# Minibinder variants against a Rhodospirillales STAS domain-containing protein

The target is a STAS domain-containing protein from Rhodospirillales.

Target sequence: MKYALKTTGNAAQLSLSGPLTFAEAPTFPKILAELDASKSMNNLEIQLGDLTFIDSTGMSLFVHIYDASQNRNLKVSVLGASGPVASALERAAFKTLFEFK

Starting binder sequence: NNYDKPWVRWLIKLGQKLMRHLMRVFGLSPDEALEYILNIGGRPETDPQAVAVLKEVRDRVKAQQ

Modelled complex:
């Protein structure tokens, strides 16, 4: 799994590629620390176009991001999910948490 | 299974957030939510460490009820 966080003004995009599973859990604190460091961010887009698989571990990261967004002025949206990833996010009822574009 | 590593303890906390979300949306008990979560990616979770973490998550959510 690879990730990139790009910030432009008050907007940011987090791109995730490859599998996002239990094996990737050791990287989650670093991802979240980078998001927390973006103090002026009020809009986050999570780009999943290159994500190949997600399990419950990967989904728990997104629920945490949602929960953190509720404690600050931050809107979170999800882009590009397809195939098995889109189906998994539907099973997790993520449309109740995030705007899907 | 190794609960001494900081990322494992942190992952258990994240798992609780996911489990509570699913319990709320689907009206599930912690035991029902564990079964749901084990298959949520579209195939059964088989990594013994991942399963152990999810069972610990279920146990902690049950203890808070």

Every structure described here, and every gain, loss or lack of change, is a computational estimate rather than a measurement.

## 1. I40->L

The binder mutation I40->L is predicted to be tolerated, and the starting design remains the best so far. From this loop position, isoleucine and leucine both rest against target S56, M59, R91 and A92 and form a backbone hydrogen bond to R91. The patch seems to accept either branching pattern in a hydrophobic side chain of this size.

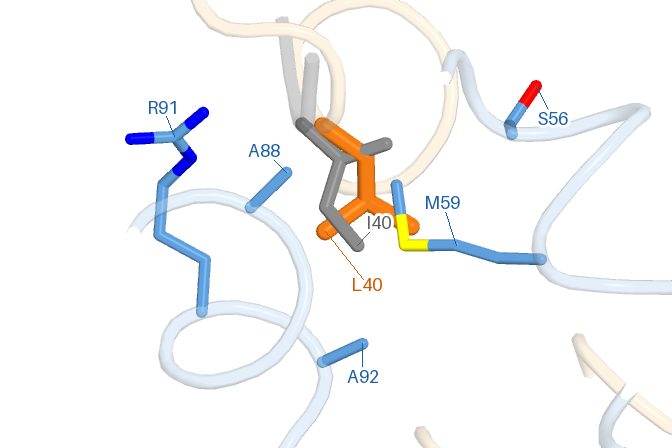
Binder I40->L, with the old side chain in gray, the new one in orange, and target S56, M59, A88, R91 and A92 in blue. Throughout, dashed lines are the polar contacts of just the one model drawn; the text follows the consensus of the predictions, so the two can differ.

## 2. V25->F

In the binder's first helix, V25->F makes no appreciable difference in silico and is not kept. Valine only grazes target A93 and T96, while the larger phenylalanine settles against both. Elsewhere, binder W10 loses its contact with target F28, which may offset the closer fit.

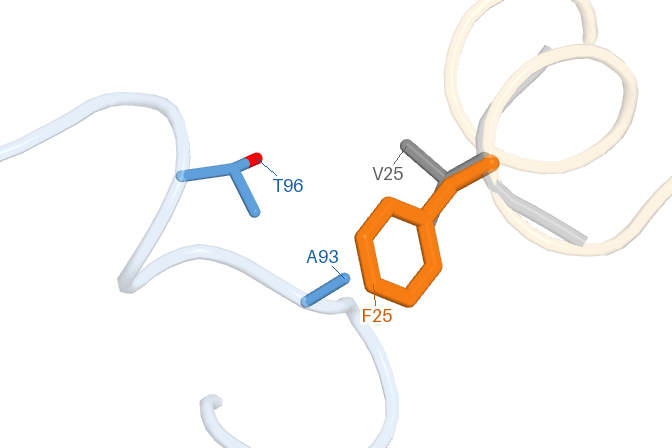
Binder V25->F beside target A93 and T96.

## 3. Y36->S

Y36->S, in the binder's second helix, is expected to leave affinity about the same, so tyrosine stays. The tyrosine lies against target R91 and hydrogen bonds to its backbone, whereas the short serine makes no lasting contact. Binder I37 meanwhile comes to rest on target S56. Either this compensates, or the tyrosine contributes less than its contacts suggest.

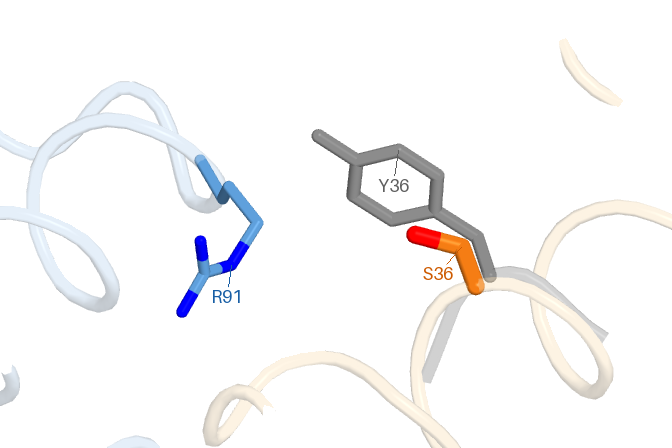
Binder Y36->S with target R91.

## 4. I37->M

The candidate carrying I37->M outperforms the starting design in silico and becomes the best design so far. Isoleucine, in the binder's second helix, hardly reaches target S56, but methionine sits against it. A longer, more flexible side chain may close the gap more easily in this design, though the contact alone does not establish the cause.

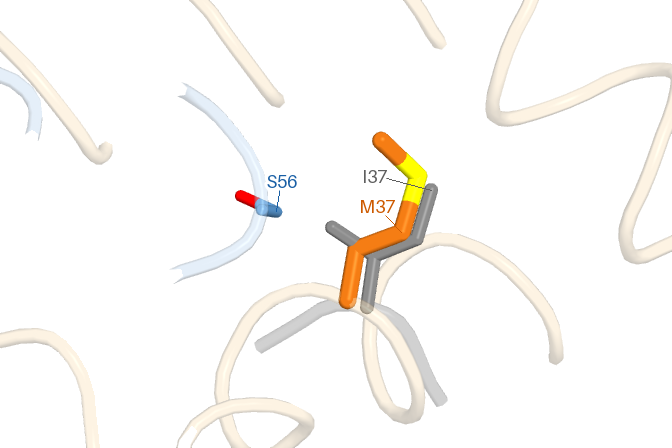
Binder I37->M next to target S56.

## 5. M37->Y

At the same position, M37->Y is predicted to impair binding, and methionine is retained. Tyrosine still touches target S56, and binder L18 gains a contact with target F94, so the contacts do not explain the loss. One possibility is that a rigid, bulky ring is harder to accommodate here than an aliphatic chain.

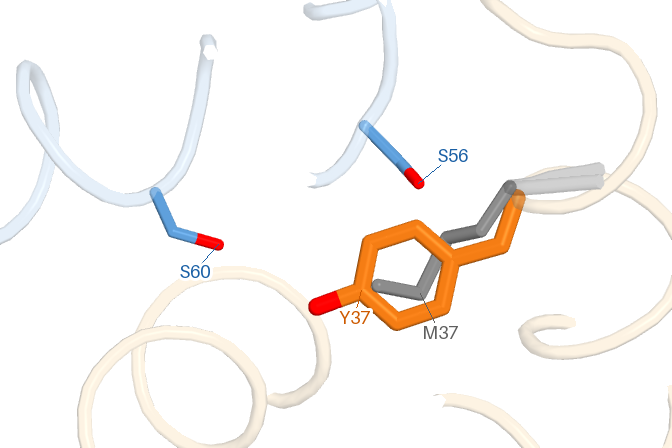
Binder M37->Y near target S56 and S60.

## 6. W10->F

W10->F, in the binder's first helix, brings a predicted gain and joins M37 in the best design so far. Tryptophan lies against target F28, P29 and L32. Phenylalanine keeps the L32 contact and meets target H64 in place of the others. The smaller ring may sit more comfortably on this largely hydrophobic surface while still supplying an aromatic face.

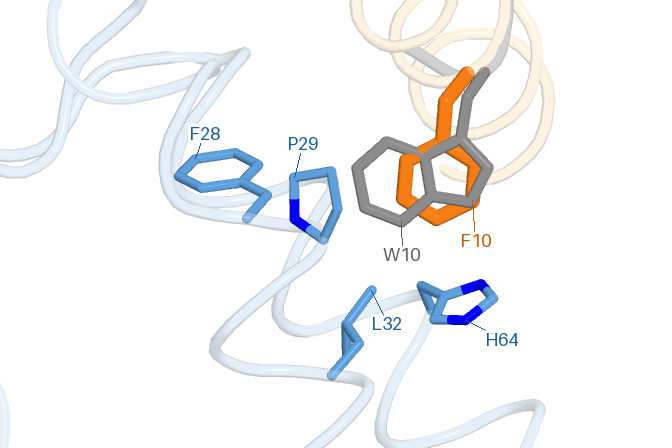
Binder W10->F among target F28, P29, L32 and H64.

## 7. F26->Y

Predicted binding is essentially unchanged by F26->Y, which is not carried forward. This residue of the binder's first helix contacts target A93 in either form, and the added hydroxyl hydrogen bonds to the backbone of target R91. A polar group must give up bonds to water to make such a bond, which may be why no net benefit appears.

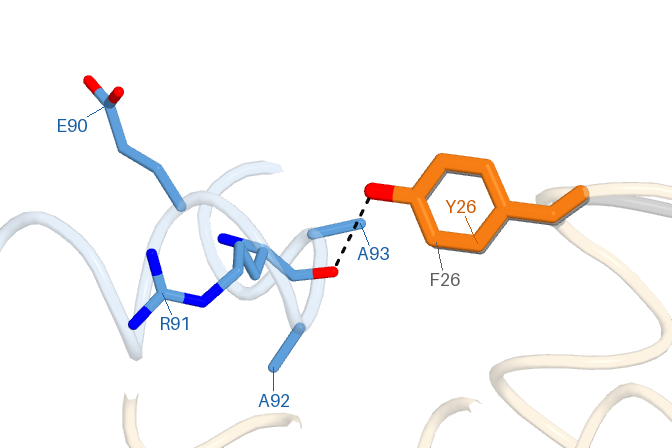
Binder F26->Y alongside target E90, R91, A92 and A93.

## 8. I40->E

The loop mutation I40->E is expected to reduce affinity, so the binder keeps isoleucine. Glutamate preserves the contacts with target S56 and M59 and the backbone hydrogen bond to R91, but no longer nestles against R91 and A92. Binder G41 also loses its backbone hydrogen bond to target R91.

Binder L18 now reaches target F94, and binder M37 forms a backbone hydrogen bond to target S56, but these do not make up the difference. Since leucine is tolerated here, the likely problem is a charge in a spot that suits a hydrophobic side chain.

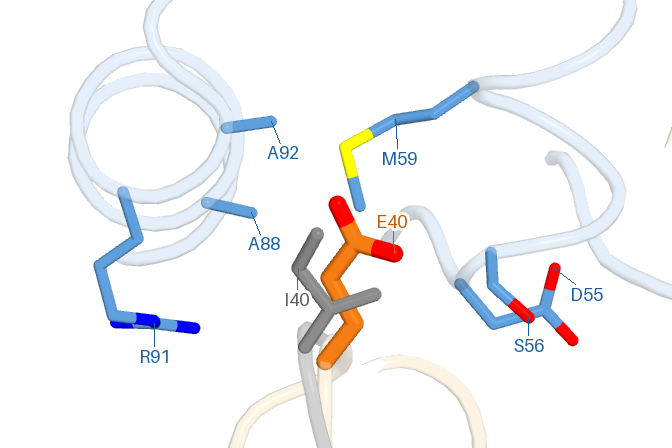
Binder I40->E with target D55, S56, M59, A88, R91 and A92.

## 9. Q49->G

With Q49->G in its third helix, the binder performs about as well in silico as the best design so far, and glutamine stays. Glutamine leans on the ring of target F22, which glycine scarcely touches. Binder L11, A50 and V53 also contact that ring in the starting design, so this side chain may be dispensable.

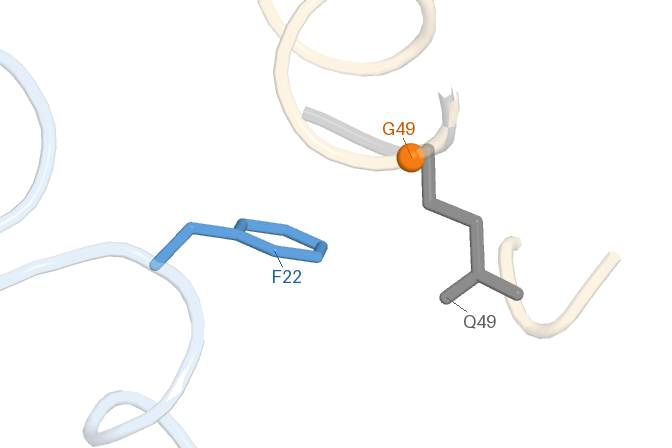
Binder Q49->G beside target F22.

## 10. Y36->T

Y36->T is predicted to be neutral and is set aside. Like serine, threonine has no stable contact with the target, giving up both the packing against target R91 and the hydrogen bond to its backbone. The backbone hydrogen bond from binder G41 to R91 goes too. The result suggests that the design depends little on these interactions.

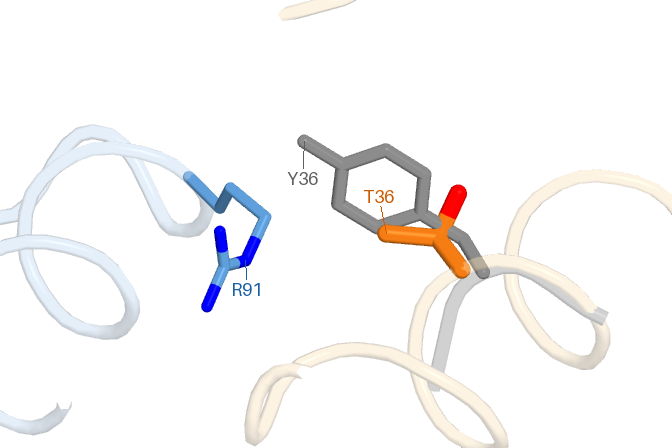
Binder Y36->T near target R91.

## 11. R43->P

Neither a gain nor a loss is predicted for R43->P, and arginine is retained. Both residues rest against target F53 from a binder loop. Proline has no charge and a much more constrained backbone, so simple nonpolar contact with the ring may be all this position provides.

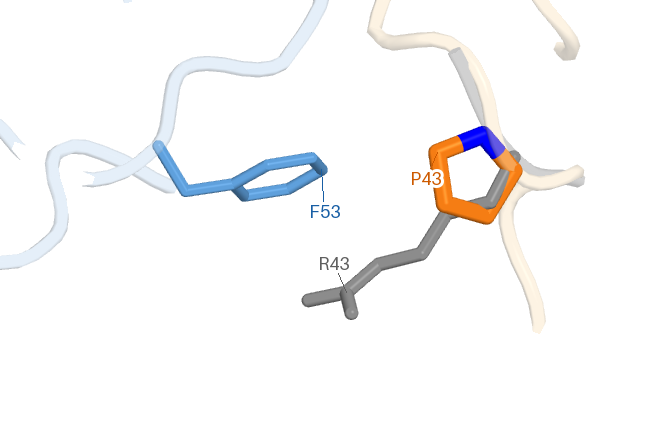
Binder R43->P next to target F53.

## 12. H21->Y

The H21->Y candidate is level with the best design so far in silico and does not replace it. Histidine, in the binder's first helix, touches target L97 and hydrogen bonds to the backbone of A92. Tyrosine keeps these interactions, reaches target F94, and adds hydrogen bonds to T96 and the backbone of A93. However, binder L18 loses contact with target V63, as does binder L22 with target A92, so the larger ring may gain at its neighbors' expense.

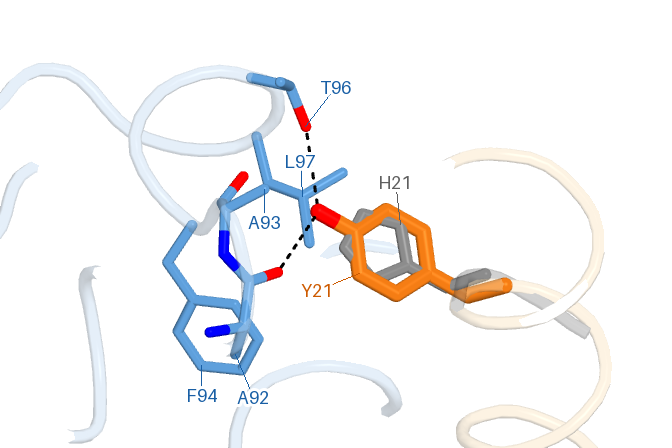
Binder H21->Y among target A92, A93, F94, T96 and L97.

## 13. L18->Y

L18->Y, also in the first helix, is predicted to be tolerated without benefit, so leucine stays. Leucine covers target S56, M59, S60 and V63, and tyrosine extends that footprint to A92 and F94. Binder H21 also picks up target F94, and binder F26 picks up target A92.

In exchange, binder I40 loses its contact with target M59 and its backbone hydrogen bond to R91, while binder M37 trades packing against target S56 for a backbone hydrogen bond. The interface appears to rearrange around the ring with little net effect.

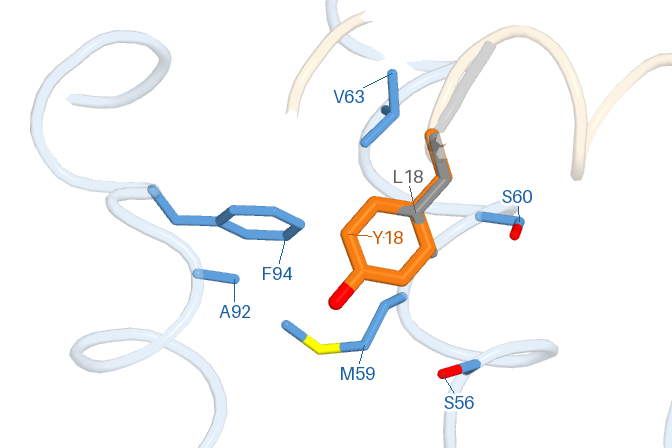
Binder L18->Y with target S56, M59, S60, V63, A92 and F94.

## 14. E45->I

E45->I is predicted to improve binding, and the best design so far now carries it along with F10 and M37. Glutamate in this binder loop places a negative charge close to the negative charge of target D55. Isoleucine is uncharged and lies against that same aspartate. Binder M37 gains a backbone hydrogen bond to target S56, while binder G41 loses its own to target R91. Relief of charge repulsion is the most plausible reason for the gain, although the new packing may help.

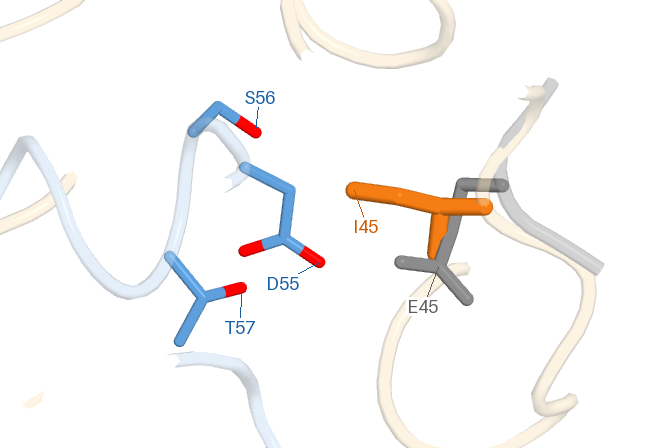
Binder E45->I near target D55, S56 and T57.

## 15. W7->M

In the binder's first helix, W7->M is expected to enhance affinity and is carried forward. Tryptophan spreads over target F22, A25, P26 and P29, while methionine touches only A25 and P29. Binder N1 and Y3 now close onto target F22, with Y3 also hydrogen bonding to its backbone.

The slimmer side chain may make room for the binder's N-terminus to engage the target. The predicted gain comes despite lost packing between binder F10 and target H64, binder L11 and target T57, and binder K17 and target D67.

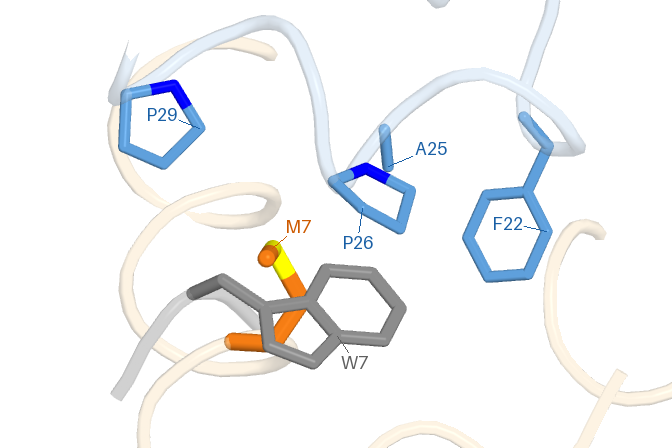
Binder W7->M beside target F22, A25, P26 and P29.

## 16. Y36->F

Y36->F has no clear effect on predicted binding and is not adopted. Without the hydroxyl, the hydrogen bond to the backbone of target R91 disappears, and the ring only brushes that residue. With serine, threonine and phenylalanine all tolerated, binder position 36 seems to contribute little.

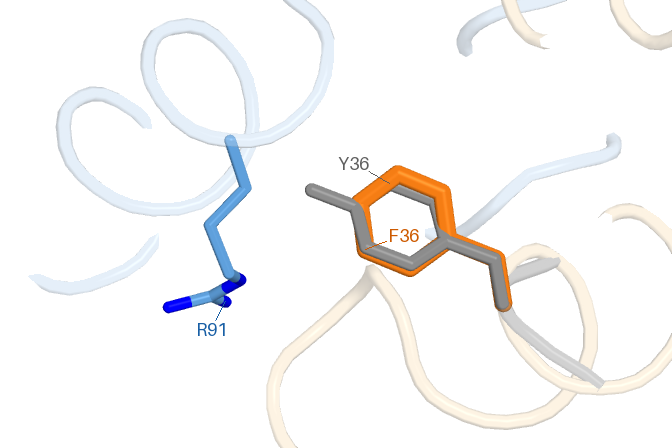
Binder Y36->F with target R91.

## 17. G42->Q

Expected affinity holds steady with the loop mutation G42->Q, so glycine remains. Glycine makes only glancing contact with target R91. Glutamine reaches target F53 and P84, hydrogen bonds to the backbones of T52 and I54, and pairs its own backbone with that of I54. Binder G41 regains its backbone hydrogen bond to target R91, while binder Y36 stops packing against it. The contacts do not explain why this broader engagement brings no gain.

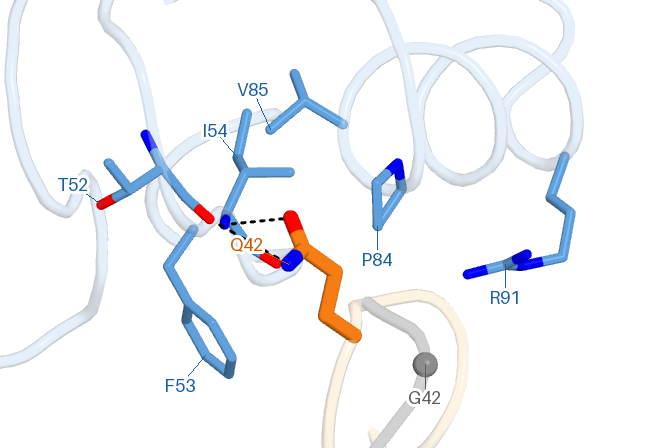
Binder G42->Q among target T52, F53, I54, P84, V85 and R91.

## 18. L18->I

The L18->I candidate roughly matches the best design so far in silico, and leucine is kept. Isoleucine holds on to target M59, S60 and V63 but loses S56. Taken with the tyrosine result, this suggests that the patch facing this part of the binder's first helix accepts largely hydrophobic side chains of several shapes.

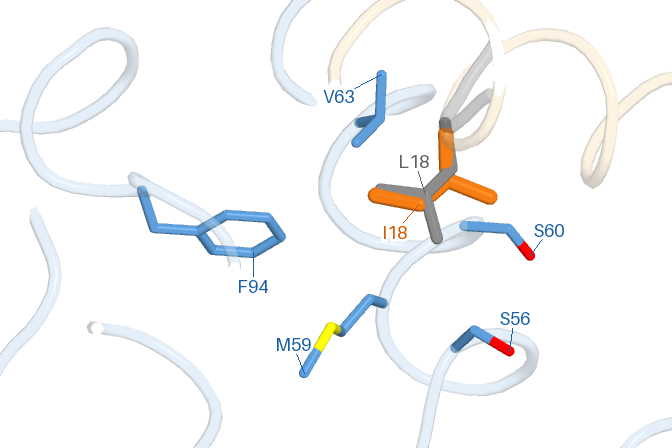
Binder L18->I near target S56, M59, S60, V63 and F94.

## 19. M37->I

M37->I, which restores the starting residue, is predicted to be neutral, and methionine stays. Isoleucine lacks methionine's backbone hydrogen bond to target S56, but it now sits against that serine, which it hardly reaches in the starting design. Methionine's earlier advantage therefore seems to depend on the rest of the binder, perhaps because the intervening mutations let either side chain reach S56.

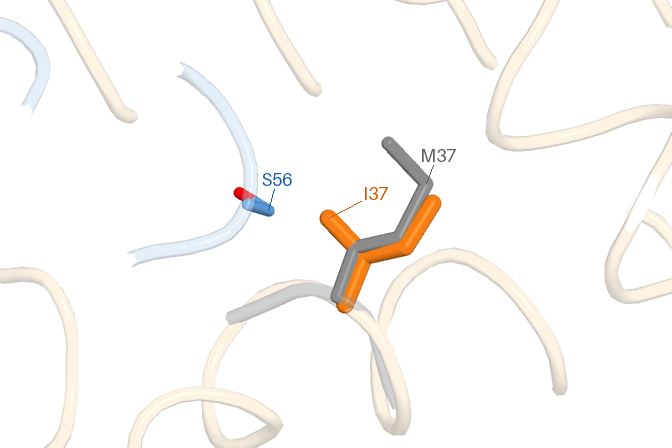
Binder M37->I next to target S56.

## The best design overall

The best design combines W7->M, W10->F, I37->M and E45->I. It outperforms the starting design by a large margin in silico, and its interface is predicted with confidence.

Final binder sequence: NNYDKPMVRFLIKLGQKLMRHLMRVFGLSPDEALEYMLNIGGRPITDPQAVAVLKEVRDRVKAQQ

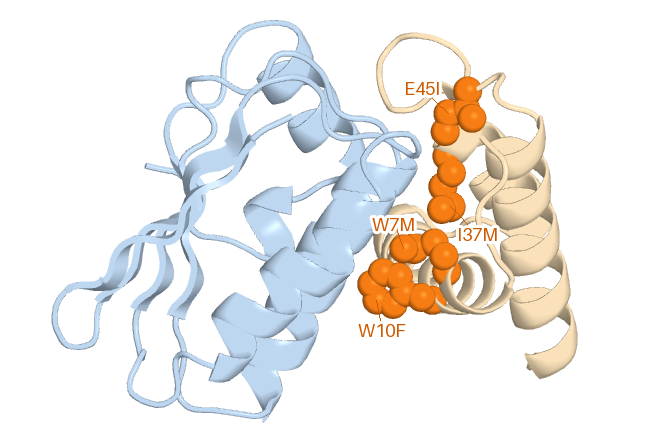
The whole final complex, with the target in pale blue, the binder in pale orange, and the side chains that differ from the start as orange spheres.

## What this target wants from a binder

The predictions favor a mostly hydrophobic face on the binder's first helix. Binder M7, F10 and L11 cover the target surface formed by F22, A25, F28, P29 and L32, and methionine at 7 and phenylalanine at 10 are each preferred to the bulkier tryptophan. Binder N1, Y3, D47, Q49, A50 and V53 also gather around target F22. Further along, binder L14 meets target S60 and H64, and position 18 covers target M59, S60 and V63 with leucine, isoleucine or tyrosine. Binder K17 forms a salt bridge with target D67, while binder H21, L22 and F26 line the region around target A92, A93 and L97. Positions 11, 14, 17 and 22 are not varied, so their roles rest on modelled contacts alone.

Beyond that helix, the predictions favor an aliphatic side chain at binder position 37, where methionine equals or betters isoleucine depending on context. They also favor isoleucine or leucine at 40, and an uncharged residue such as isoleucine at 45, facing target D55. Binder positions 36, 43 and 49 look permissive, and extra contacts from positions 21, 25, 26 and 42 bring no predicted gain. The features to avoid are tryptophan at 7 or 10, tyrosine at 37, and the negative charge of glutamate at 40 or 45.